Interviewer: How does an antibody grip a surface where acidic side chains and exposed loop backbone lie beside greasy patches? That is the problem at this site on a prealbumin-like fold domain-containing protein from Bacillales.

The target sequence is: MKSKKGELASLTGQIQKAKGAPKILQAGKYTVGKDLPAGRYLATPVGSGSNFVVWDYSGGLEVNTILGSNGNPSYTFEADDEYTIQTEATVKLSPIQ

The starting antibody Fv is: VH: QVQLQESGPGLVKPSETLSLTCTVSGFFSSDYLWHWVRQAPGKGLEWLGVINLDGRTKYNTPFTSRLTISVDTSKNQFSLKLSSVTAADTAVYYCARAELSTIDHWGQGTLVTVSS VL: EIVLTQSPDFQSVTPKEKVTITCRASQSIFSFLHWYQQKPDQSPKLLIKHASTLHSGIPSRFSGSGSGTDFTLTINSLEAEDAATYYCQQADSGPYTFGQGTKLEIK

Backbone model:
Amino acid sequence: MKSKKGELASLTGQIQKAKGAPKILQAGKYTVGKDLPAGRYLATPVGSGSNFVVWDYSGGLEVNTILGSNGNPSYTFEADDEYTIQTEATVKLSPIQ
Amino acid sequence: QVQLQESGPGLVKPSETLSLTCTVSGFFSSDYLWHWVRQAPGKGLEWLGVINLDGRTKYNTPFTSRLTISVDTSKNQFSLKLSSVTAADTAVYYCARAELSTIDHWGQGTLVTVSS
Amino acid sequence: EIVLTQSPDFQSVTPKEKVTITCRASQSIFSFLHWYQQKPDQSPKLLIKHASTLHSGIPSRFSGSGSGTDFTLTINSLEAEDAATYYCQQADSGPYTFGQGTKLEIK
Repeated sequence: MKSKKGELASLTGQIQKAKGAPKILQAGKYTVGKDLPAGRYLATPVGSGSNFVVWDYSGGLEVNTILGSNGNPSYTFEADDEYTIQTEATVKLSPIQ
Repeated sequence: QVQLQESGPGLVKPSETLSLTCTVSGFFSSDYLWHWVRQAPGKGLEWLGVINLDGRTKYNTPFTSRLTISVDTSKNQFSLKLSSVTAADTAVYYCARAELSTIDHWGQGTLVTVSS
Repeated sequence: EIVLTQSPDFQSVTPKEKVTITCRASQSIFSFLHWYQQKPDQSPKLLIKHASTLHSGIPSRFSGSGSGTDFTLTINSLEAEDAATYYCQQADSGPYTFGQGTKLEIK
């Protein structure tokens, strides 16, 4: 699994103090800077979870992980403009600092 | 239907700048990334770099000081300049389209020879 | 930099036989590997993306498998038009590198 390891779930309690409201993304493909702002996020599954992938602006992998009980319970990542987020199940992205 | 066509001088003198343009017909959209790849005679494929339609680039490490890739969306073109060329830069140069890192369309290629 | 090593460099094959070509990555690239075909004097063409997904319009005799560091391209029942050089490409991170190529010739 190639990924920047997310921070431990201990950061979850600090999320509501971060910039912006959480964003719920159903399965699909999203463009950072268009569908959601750039920033640092905690990704958590809504429901059972599934594959969660983020590509940088040049098509390189930034995140390639499985969210949920058979994978990571959460995952911290940074997203810059023109990154692509693809999720196979509903995910909650909570802005953090 | 996307088509890509390389154009530019086929002969470049050593120490000068190699300059190529890729003209794209069909979809020239921000959903795609635009690559340059080269192939020296009798050799394999060598990735040079990539650009998106906002002009953001990434280059292969040996070329970072010599390579510039640019885009002109008003002409549906993206371009390559490689400075300070030597005989080692003699190659067929391909432009290409990719969805993320998956190159799914290639130009015909153009041979550029570096010779005095 | 991620180095891809293909094997064999060259293979002379009989039509209708099964051919396998391997590609080994210097580090895990998960399933982010593509296969290209290049016939003489032509540009490369995408055959297989993401290790195992056949690209639209490619004959079903082509297949790919593998993940991590070890990948295989298979041609079941080789046809004469399959004489070409085959390249793997890692699609994990830039710089995006290619294998050195495997040339197939028809006996």

Designer: It has to replace the water around polar groups with suitable partners while covering the nonpolar ones. All the structures and binding effects we discuss are computed, and none is measured. Each round is compared with the reference, the best design so far. Numbering runs sequentially along each chain, without an antibody numbering scheme.

Interviewer: What does light-chain D92Y do?

Designer: The aspartate makes a backbone-to-backbone hydrogen bond with target L61. With tyrosine, predicted binding is improved, and this becomes the reference. The bond stays and the ring now rests against L61, probably burying more of the leucine. Light-chain Y96 also gains a hydrogen bond to target S58.

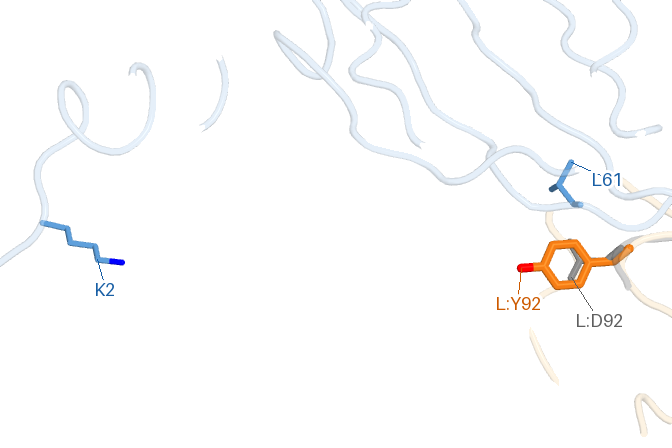
Light-chain D92Y is shown with target K2 and L61, with the old side chain gray, the new one orange and target residues blue. Here and below, any dashes link polar atoms that lie close in one sampled model; the text follows the consensus of the predictions, so the two can differ.

Interviewer: And heavy-chain S101T?

Designer: The serine lies against target G59 and hydrogen-bonds to its backbone. Predicted binding is sharply reduced, so serine stays. The variant has no reliably modelled placement on the target. The extra methyl may crowd the loop, but there are no contacts to confirm that.

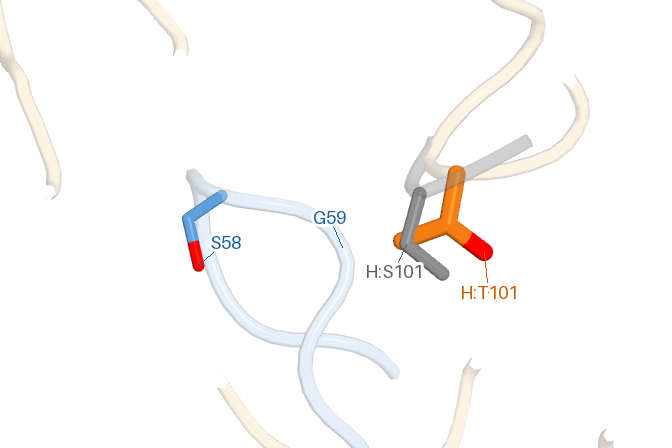
Heavy-chain S101T is shown beside target S58 and G59.

Interviewer: What about heavy-chain L33M together with light-chain Y92F?

Designer: The leucine touches target S58, and the tyrosine covers target L61. The pair leaves predicted binding greatly reduced, and neither edit is kept. No dependable complex emerges, and this round alone cannot say which edit is responsible.

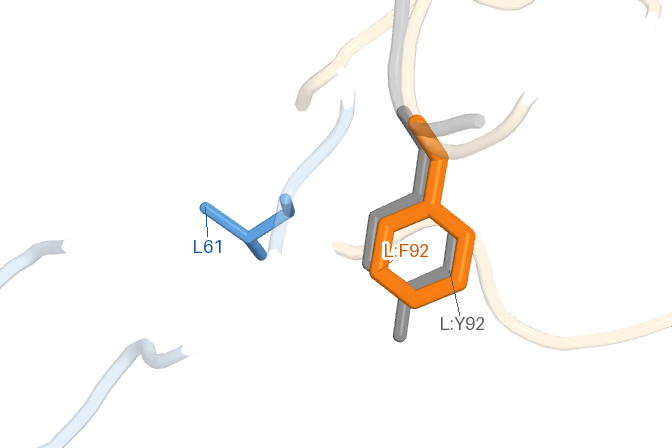
Light-chain Y92F is shown with target L61.

Interviewer: How does heavy-chain D54S fare?

Designer: This CDR-H2 aspartate presses against target E82, putting two negative charges close together. Predicted binding is improved, and the serine is carried forward. It hydrogen-bonds to E82, so the likely benefit is that a repulsion gives way to a favorable polar contact.

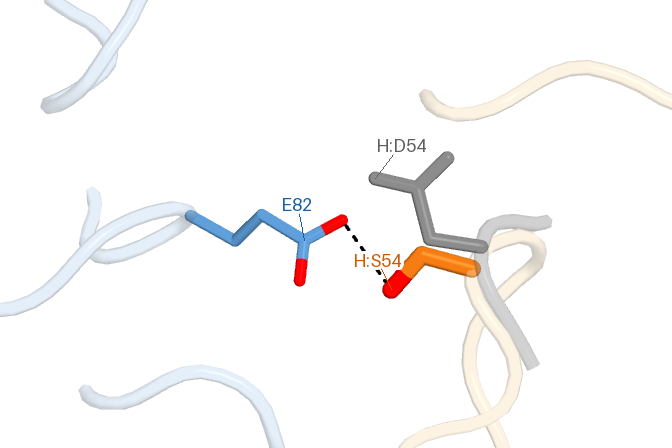
Heavy-chain D54S appears next to target E82.

Interviewer: What happens with light-chain Y92F alone?

Designer: The tyrosine meets target L61 through both ring and backbone. Predicted binding is essentially unchanged, and the reference keeps tyrosine. Phenylalanine preserves both contacts, suggesting that the hydroxyl matters little. This also points to heavy-chain L33M as the trouble in the earlier pair, although the reference has since changed by one edit.

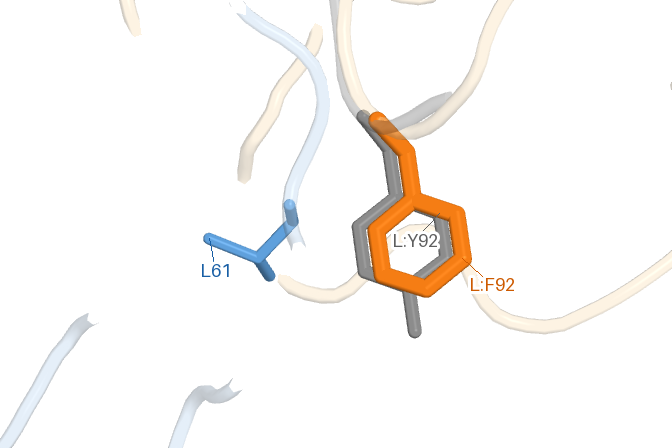
Light-chain Y92F is drawn beside target L61.

Interviewer: What does heavy-chain S101I bring?

Designer: In this reference, the CDR-H3 serine rests on target G59. Isoleucine gives reduced predicted binding and is dropped. It still touches G59, but heavy-chain K58 loses its salt bridge to target D56. Accommodating the branched side chain may shift how the target loop sits.

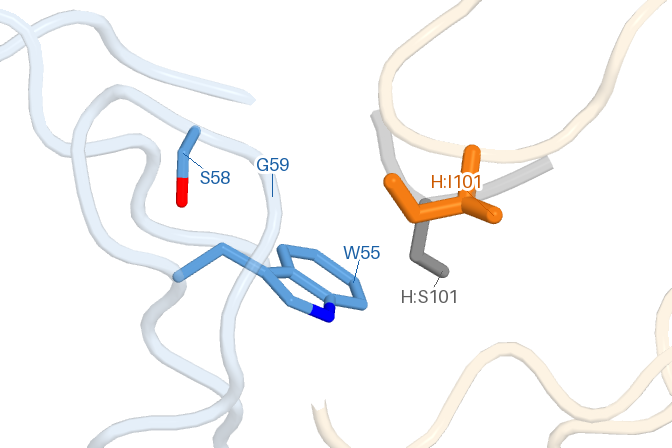
Heavy-chain S101I is shown among target W55, S58 and G59.

Interviewer: And heavy-chain R56L?

Designer: The arginine lies against target Y57, forms salt bridges with target D80 and E82, and hydrogen-bonds to the backbone of target D81. Predicted binding is reduced, so arginine stays. Leucine touches Y57 and E82 but cannot pair with the acids, which probably explains the loss. The hydrogen bond from heavy-chain N52 to target E82 also disappears.

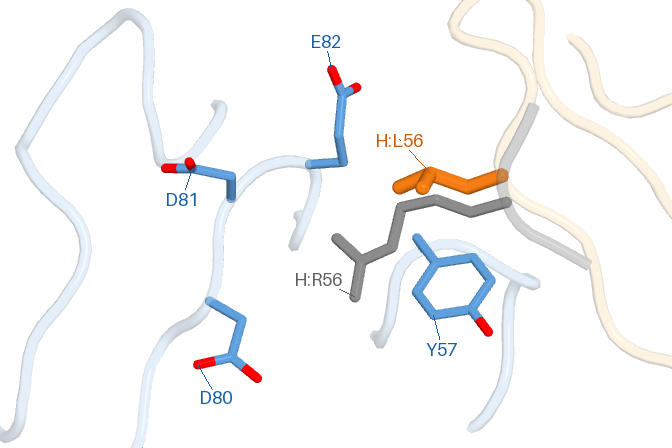
Heavy-chain R56L is shown with target Y57, D80, D81 and E82.

Interviewer: What about heavy-chain K58Y, nearby?

Designer: The lysine forms a salt bridge with target D56 and touches target S58. Here predicted binding is strongly reduced, and the reference stands. Tyrosine lies against target Y57 and S58, but that packing apparently cannot make up for leaving D56 without its positive partner.

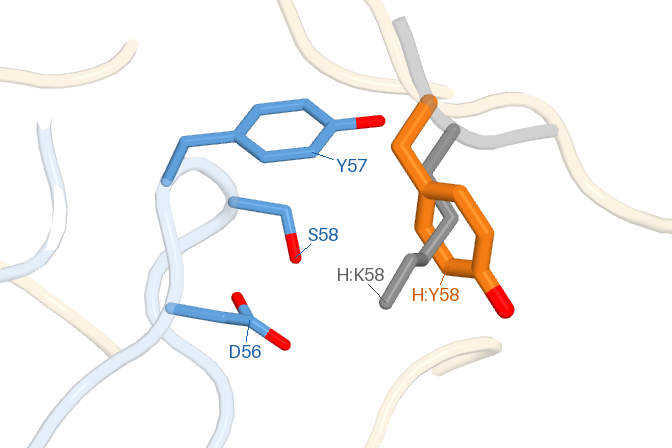
Heavy-chain K58Y appears alongside target D56, Y57 and S58.

Interviewer: How does the round with heavy-chain S101R go?

Designer: It replaces the serine that sits against target G59. Predicted binding is greatly reduced, and the edit is discarded. No trustworthy bound arrangement is found. Space may be limited here, though size cannot be the whole story, since threonine costs more against its reference than the larger isoleucine does.

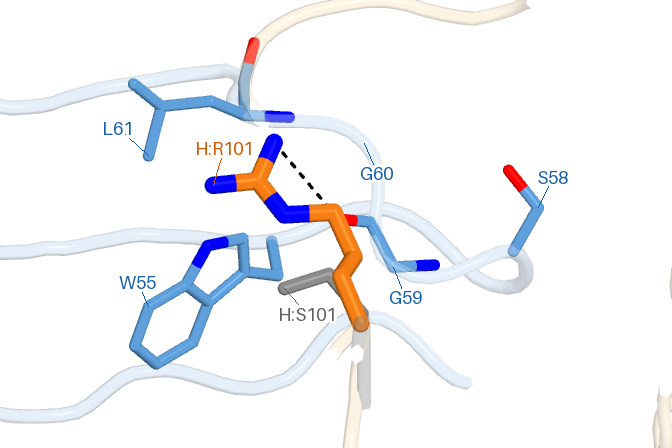
Heavy-chain S101R is drawn with target W55, S58, G59, G60 and L61.

Interviewer: What follows from light-chain Y96T?

Designer: This CDR-L3 tyrosine touches target S58 and G60, hydrogen-bonding to both backbones and to the S58 side chain. Predicted binding comes out about unchanged, and tyrosine is retained. Threonine makes no persistent contact, and heavy-chain S101 loses its packing against target G59. The contacts do not explain why so much can go at so little cost.

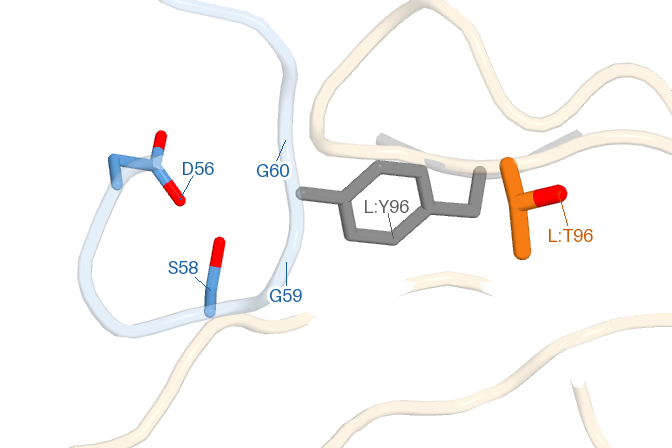
Light-chain Y96T is shown near target D56, S58, G59 and G60.

Interviewer: And heavy-chain R56Y combined with heavy-chain K58T?

Designer: The arginine pairs with target D80 and E82, and the lysine with target D56. Predicted binding is severely reduced, so both original residues stay. The variant cannot be placed with confidence. Removing two positive charges opposite an acidic surface is a plausible cause, but their shares cannot be separated here.

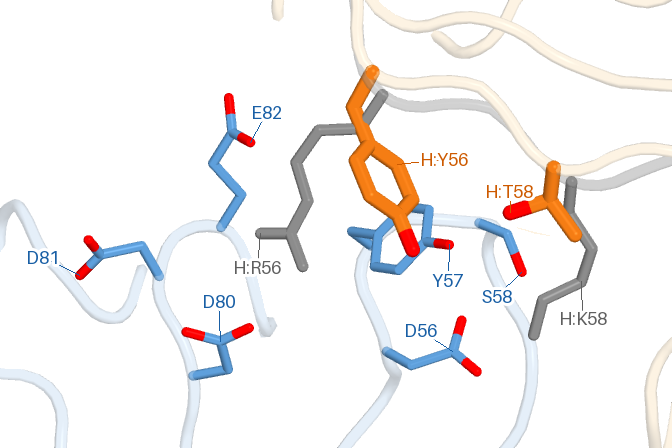
Heavy-chain R56Y and K58T are laid onto the earlier design's pose, with target D56, Y57, S58, D80, D81 and E82.

Interviewer: What does heavy-chain N52H do?

Designer: The asparagine hydrogen-bonds to target E82. With histidine, predicted binding is much reduced, and the edit is set aside. The ring touches E82 without that bond, and heavy-chain S54 loses its own bond to the same glutamate. A rigid ring may disturb the geometry that both bonds need.

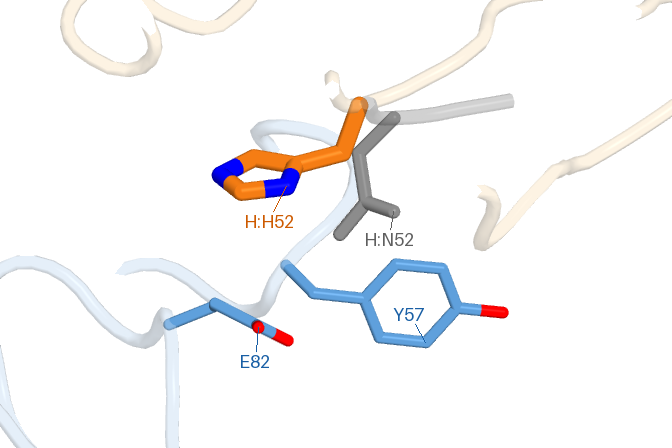
Heavy-chain N52H appears with target Y57 and E82.

Interviewer: How about heavy-chain R56G?

Designer: That is the arginine spanning target Y57 and the acidic stretch from D80 to E82. Predicted binding is sharply reduced, and the reference holds. Glycine only grazes Y57. Heavy-chain S101 and light-chain Y96 lose packing on target G59 and S58 respectively, though Y96 gains a hydrogen bond to the G59 backbone. Leucine's milder loss suggests that packing at this position counts alongside charge.

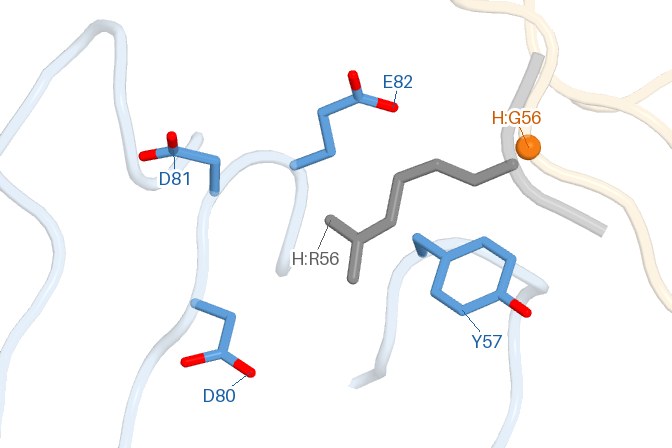
Heavy-chain R56G is drawn against target Y57, D80, D81 and E82.

Interviewer: What happens with light-chain G94R?

Designer: This CDR-L3 glycine has no lasting contact with the target. Predicted binding is improved, making the variant the new reference. Arginine forms a salt bridge with target D56 and a hydrogen bond to target S58, which probably accounts for the gain.

The heavy chain adjusts too. Its K58 gives up target D56 and leans on target Y57, its N52 gains a hydrogen bond to the Y57 backbone, its T57 loses a backbone bond to that tyrosine, and its S101 eases off target G59.

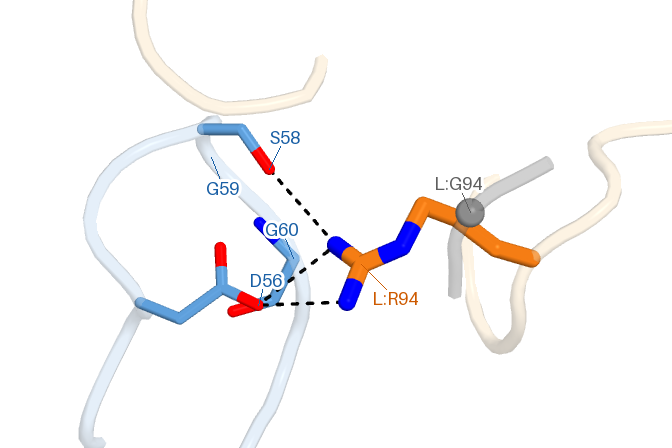
Light-chain G94R is shown with target D56, S58, G59 and G60.

Interviewer: And light-chain F32D?

Designer: This CDR-L1 phenylalanine covers target W55, L61 and N64. Aspartate leaves predicted binding heavily reduced and is not kept. It merely brushes L61 and N64, although light-chain Y96 gains a hydrogen bond to the target G59 backbone. A short, charged side chain seems a poor cover for this largely nonpolar patch.

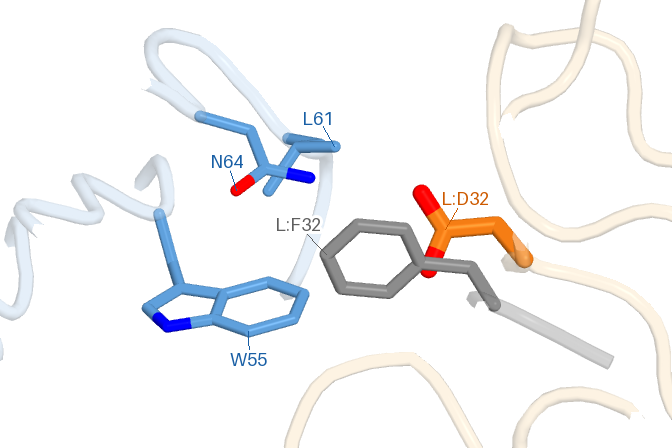
Light-chain F32D appears beside target W55, L61 and N64.

Interviewer: What about light-chain F30S, in the same loop?

Designer: That phenylalanine only skims target N64. Predicted binding is effectively unchanged, so it stays. Serine makes a hydrogen bond to N64, but at the edge of an interface such a bond may be worth little more than one to water.

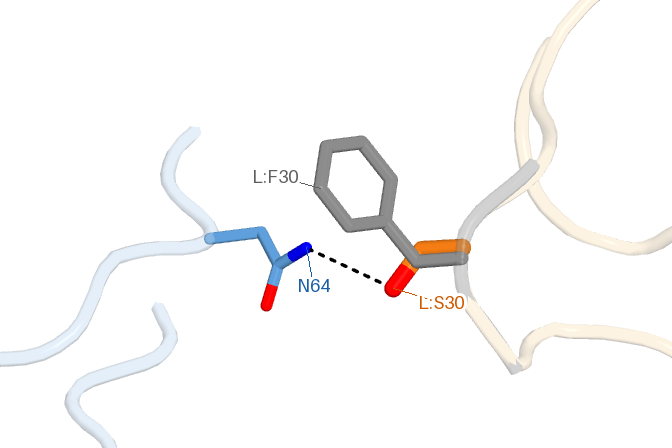
Light-chain F30S is drawn next to target N64.

Interviewer: How does heavy-chain N52R fare?

Designer: The asparagine now hydrogen-bonds to the backbone of target Y57. The edit leaves predicted binding roughly unchanged, and asparagine remains. Arginine keeps that bond, lies against target Y57 and E82, and forms a salt bridge with E82. Elsewhere, heavy-chain V50 meets target S58, heavy-chain T57 regains its bond to Y57, and light-chain Y96 bonds to the target G59 backbone, while heavy-chain K58 leaves Y57. Arginine's flexibility may let it fit where histidine does not, with the cost of ordering and desolvating it offsetting the added contacts.

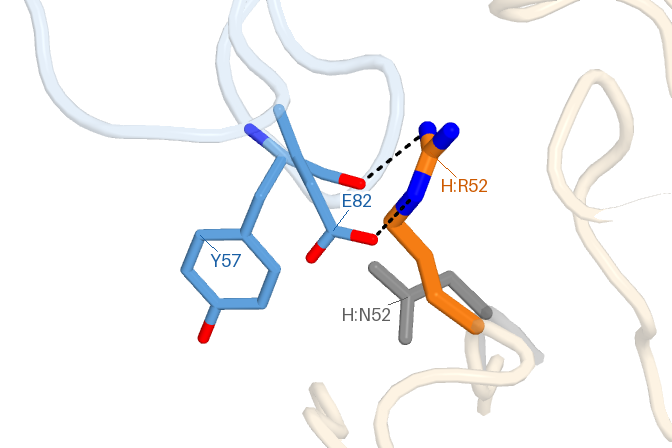
Heavy-chain N52R is shown beside target Y57 and E82.

Interviewer: What about heavy-chain S101D with light-chain F32Y?

Designer: The serine is now in faint contact with target W55 and G59, while the phenylalanine covers target W55, L61 and N64. Predicted binding is improved, and both edits join the reference. The aspartate rests on W55, and the tyrosine keeps L61 and N64 while adding a hydrogen bond to N64. Heavy-chain L100 gains contact with target K29. Light-chain R94 loses its salt bridge to target D56 but bonds to the target S58 backbone. The pair may fit this patch more closely, though neither edit can be credited alone.

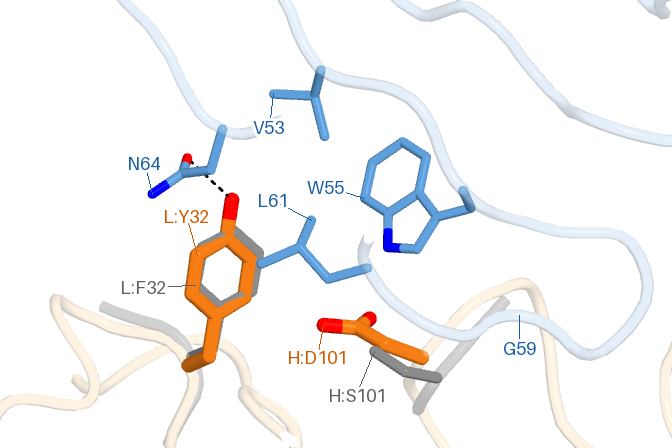
Light-chain F32Y and heavy-chain S101D are shown with target V53, W55, G59, L61 and N64.

Interviewer: Which design ranks highest overall?

Designer: The one carrying heavy-chain D54S and S101D with light-chain F32Y, D92Y and G94R. Its predicted binding is greatly improved over the start, and its interface is modelled with confidence.

Its sequence is: VH: QVQLQESGPGLVKPSETLSLTCTVSGFFSSDYLWHWVRQAPGKGLEWLGVINLSGRTKYNTPFTSRLTISVDTSKNQFSLKLSSVTAADTAVYYCARAELDTIDHWGQGTLVTVSS VL: EIVLTQSPDFQSVTPKEKVTITCRASQSIFSYLHWYQQKPDQSPKLLIKHASTLHSGIPSRFSGSGSGTDFTLTINSLEAEDAATYYCQQAYSRPYTFGQGTKLEIK

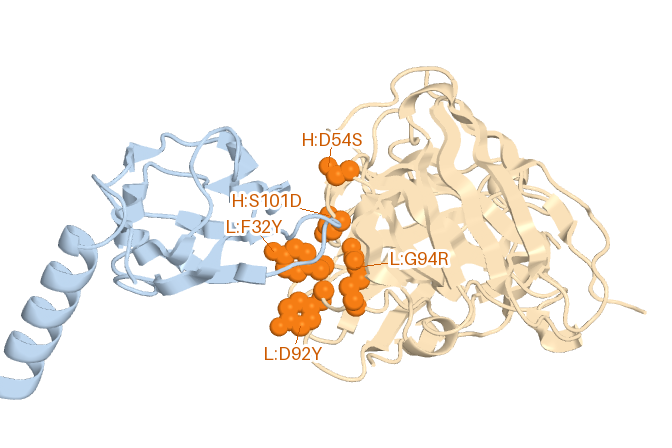
The whole final complex shows the target in pale blue and the binder in pale orange, with side chains that differ from the start as orange spheres.

Interviewer: So what does this target want from a binder?

Designer: The predictions favor positive charges and hydrogen-bond donors opposite its acids. Heavy-chain R56 pairs with target D80 and E82 while covering Y57, and heavy-chain K58 pairs with target D56 in the final model. Heavy-chain N52 and S54 both bond to target E82, and light-chain R94 reaches target S58. Heavy-chain E99 supplies the opposite pairing, with target K29, though no round tests it.

Over target L61 and N64, they favor aromatic rings at light-chain positions 32 and 92, with tyrosine and phenylalanine about equal at 92. Heavy-chain L100, also untested, covers target K29, W55 and T84, and leucine appears preferable to methionine at heavy-chain 33. Heavy-chain 101 seems to suit a short, unbranched polar residue: serine, or aspartate in company with light-chain Y32. Light-chain 30 and 96 each tolerate a smaller residue.

The predictions argue against an acid at heavy-chain 54 or light-chain 32, histidine at heavy-chain 52, branched or long side chains at heavy-chain 101, and giving up the basic residues at heavy-chain 56 and 58.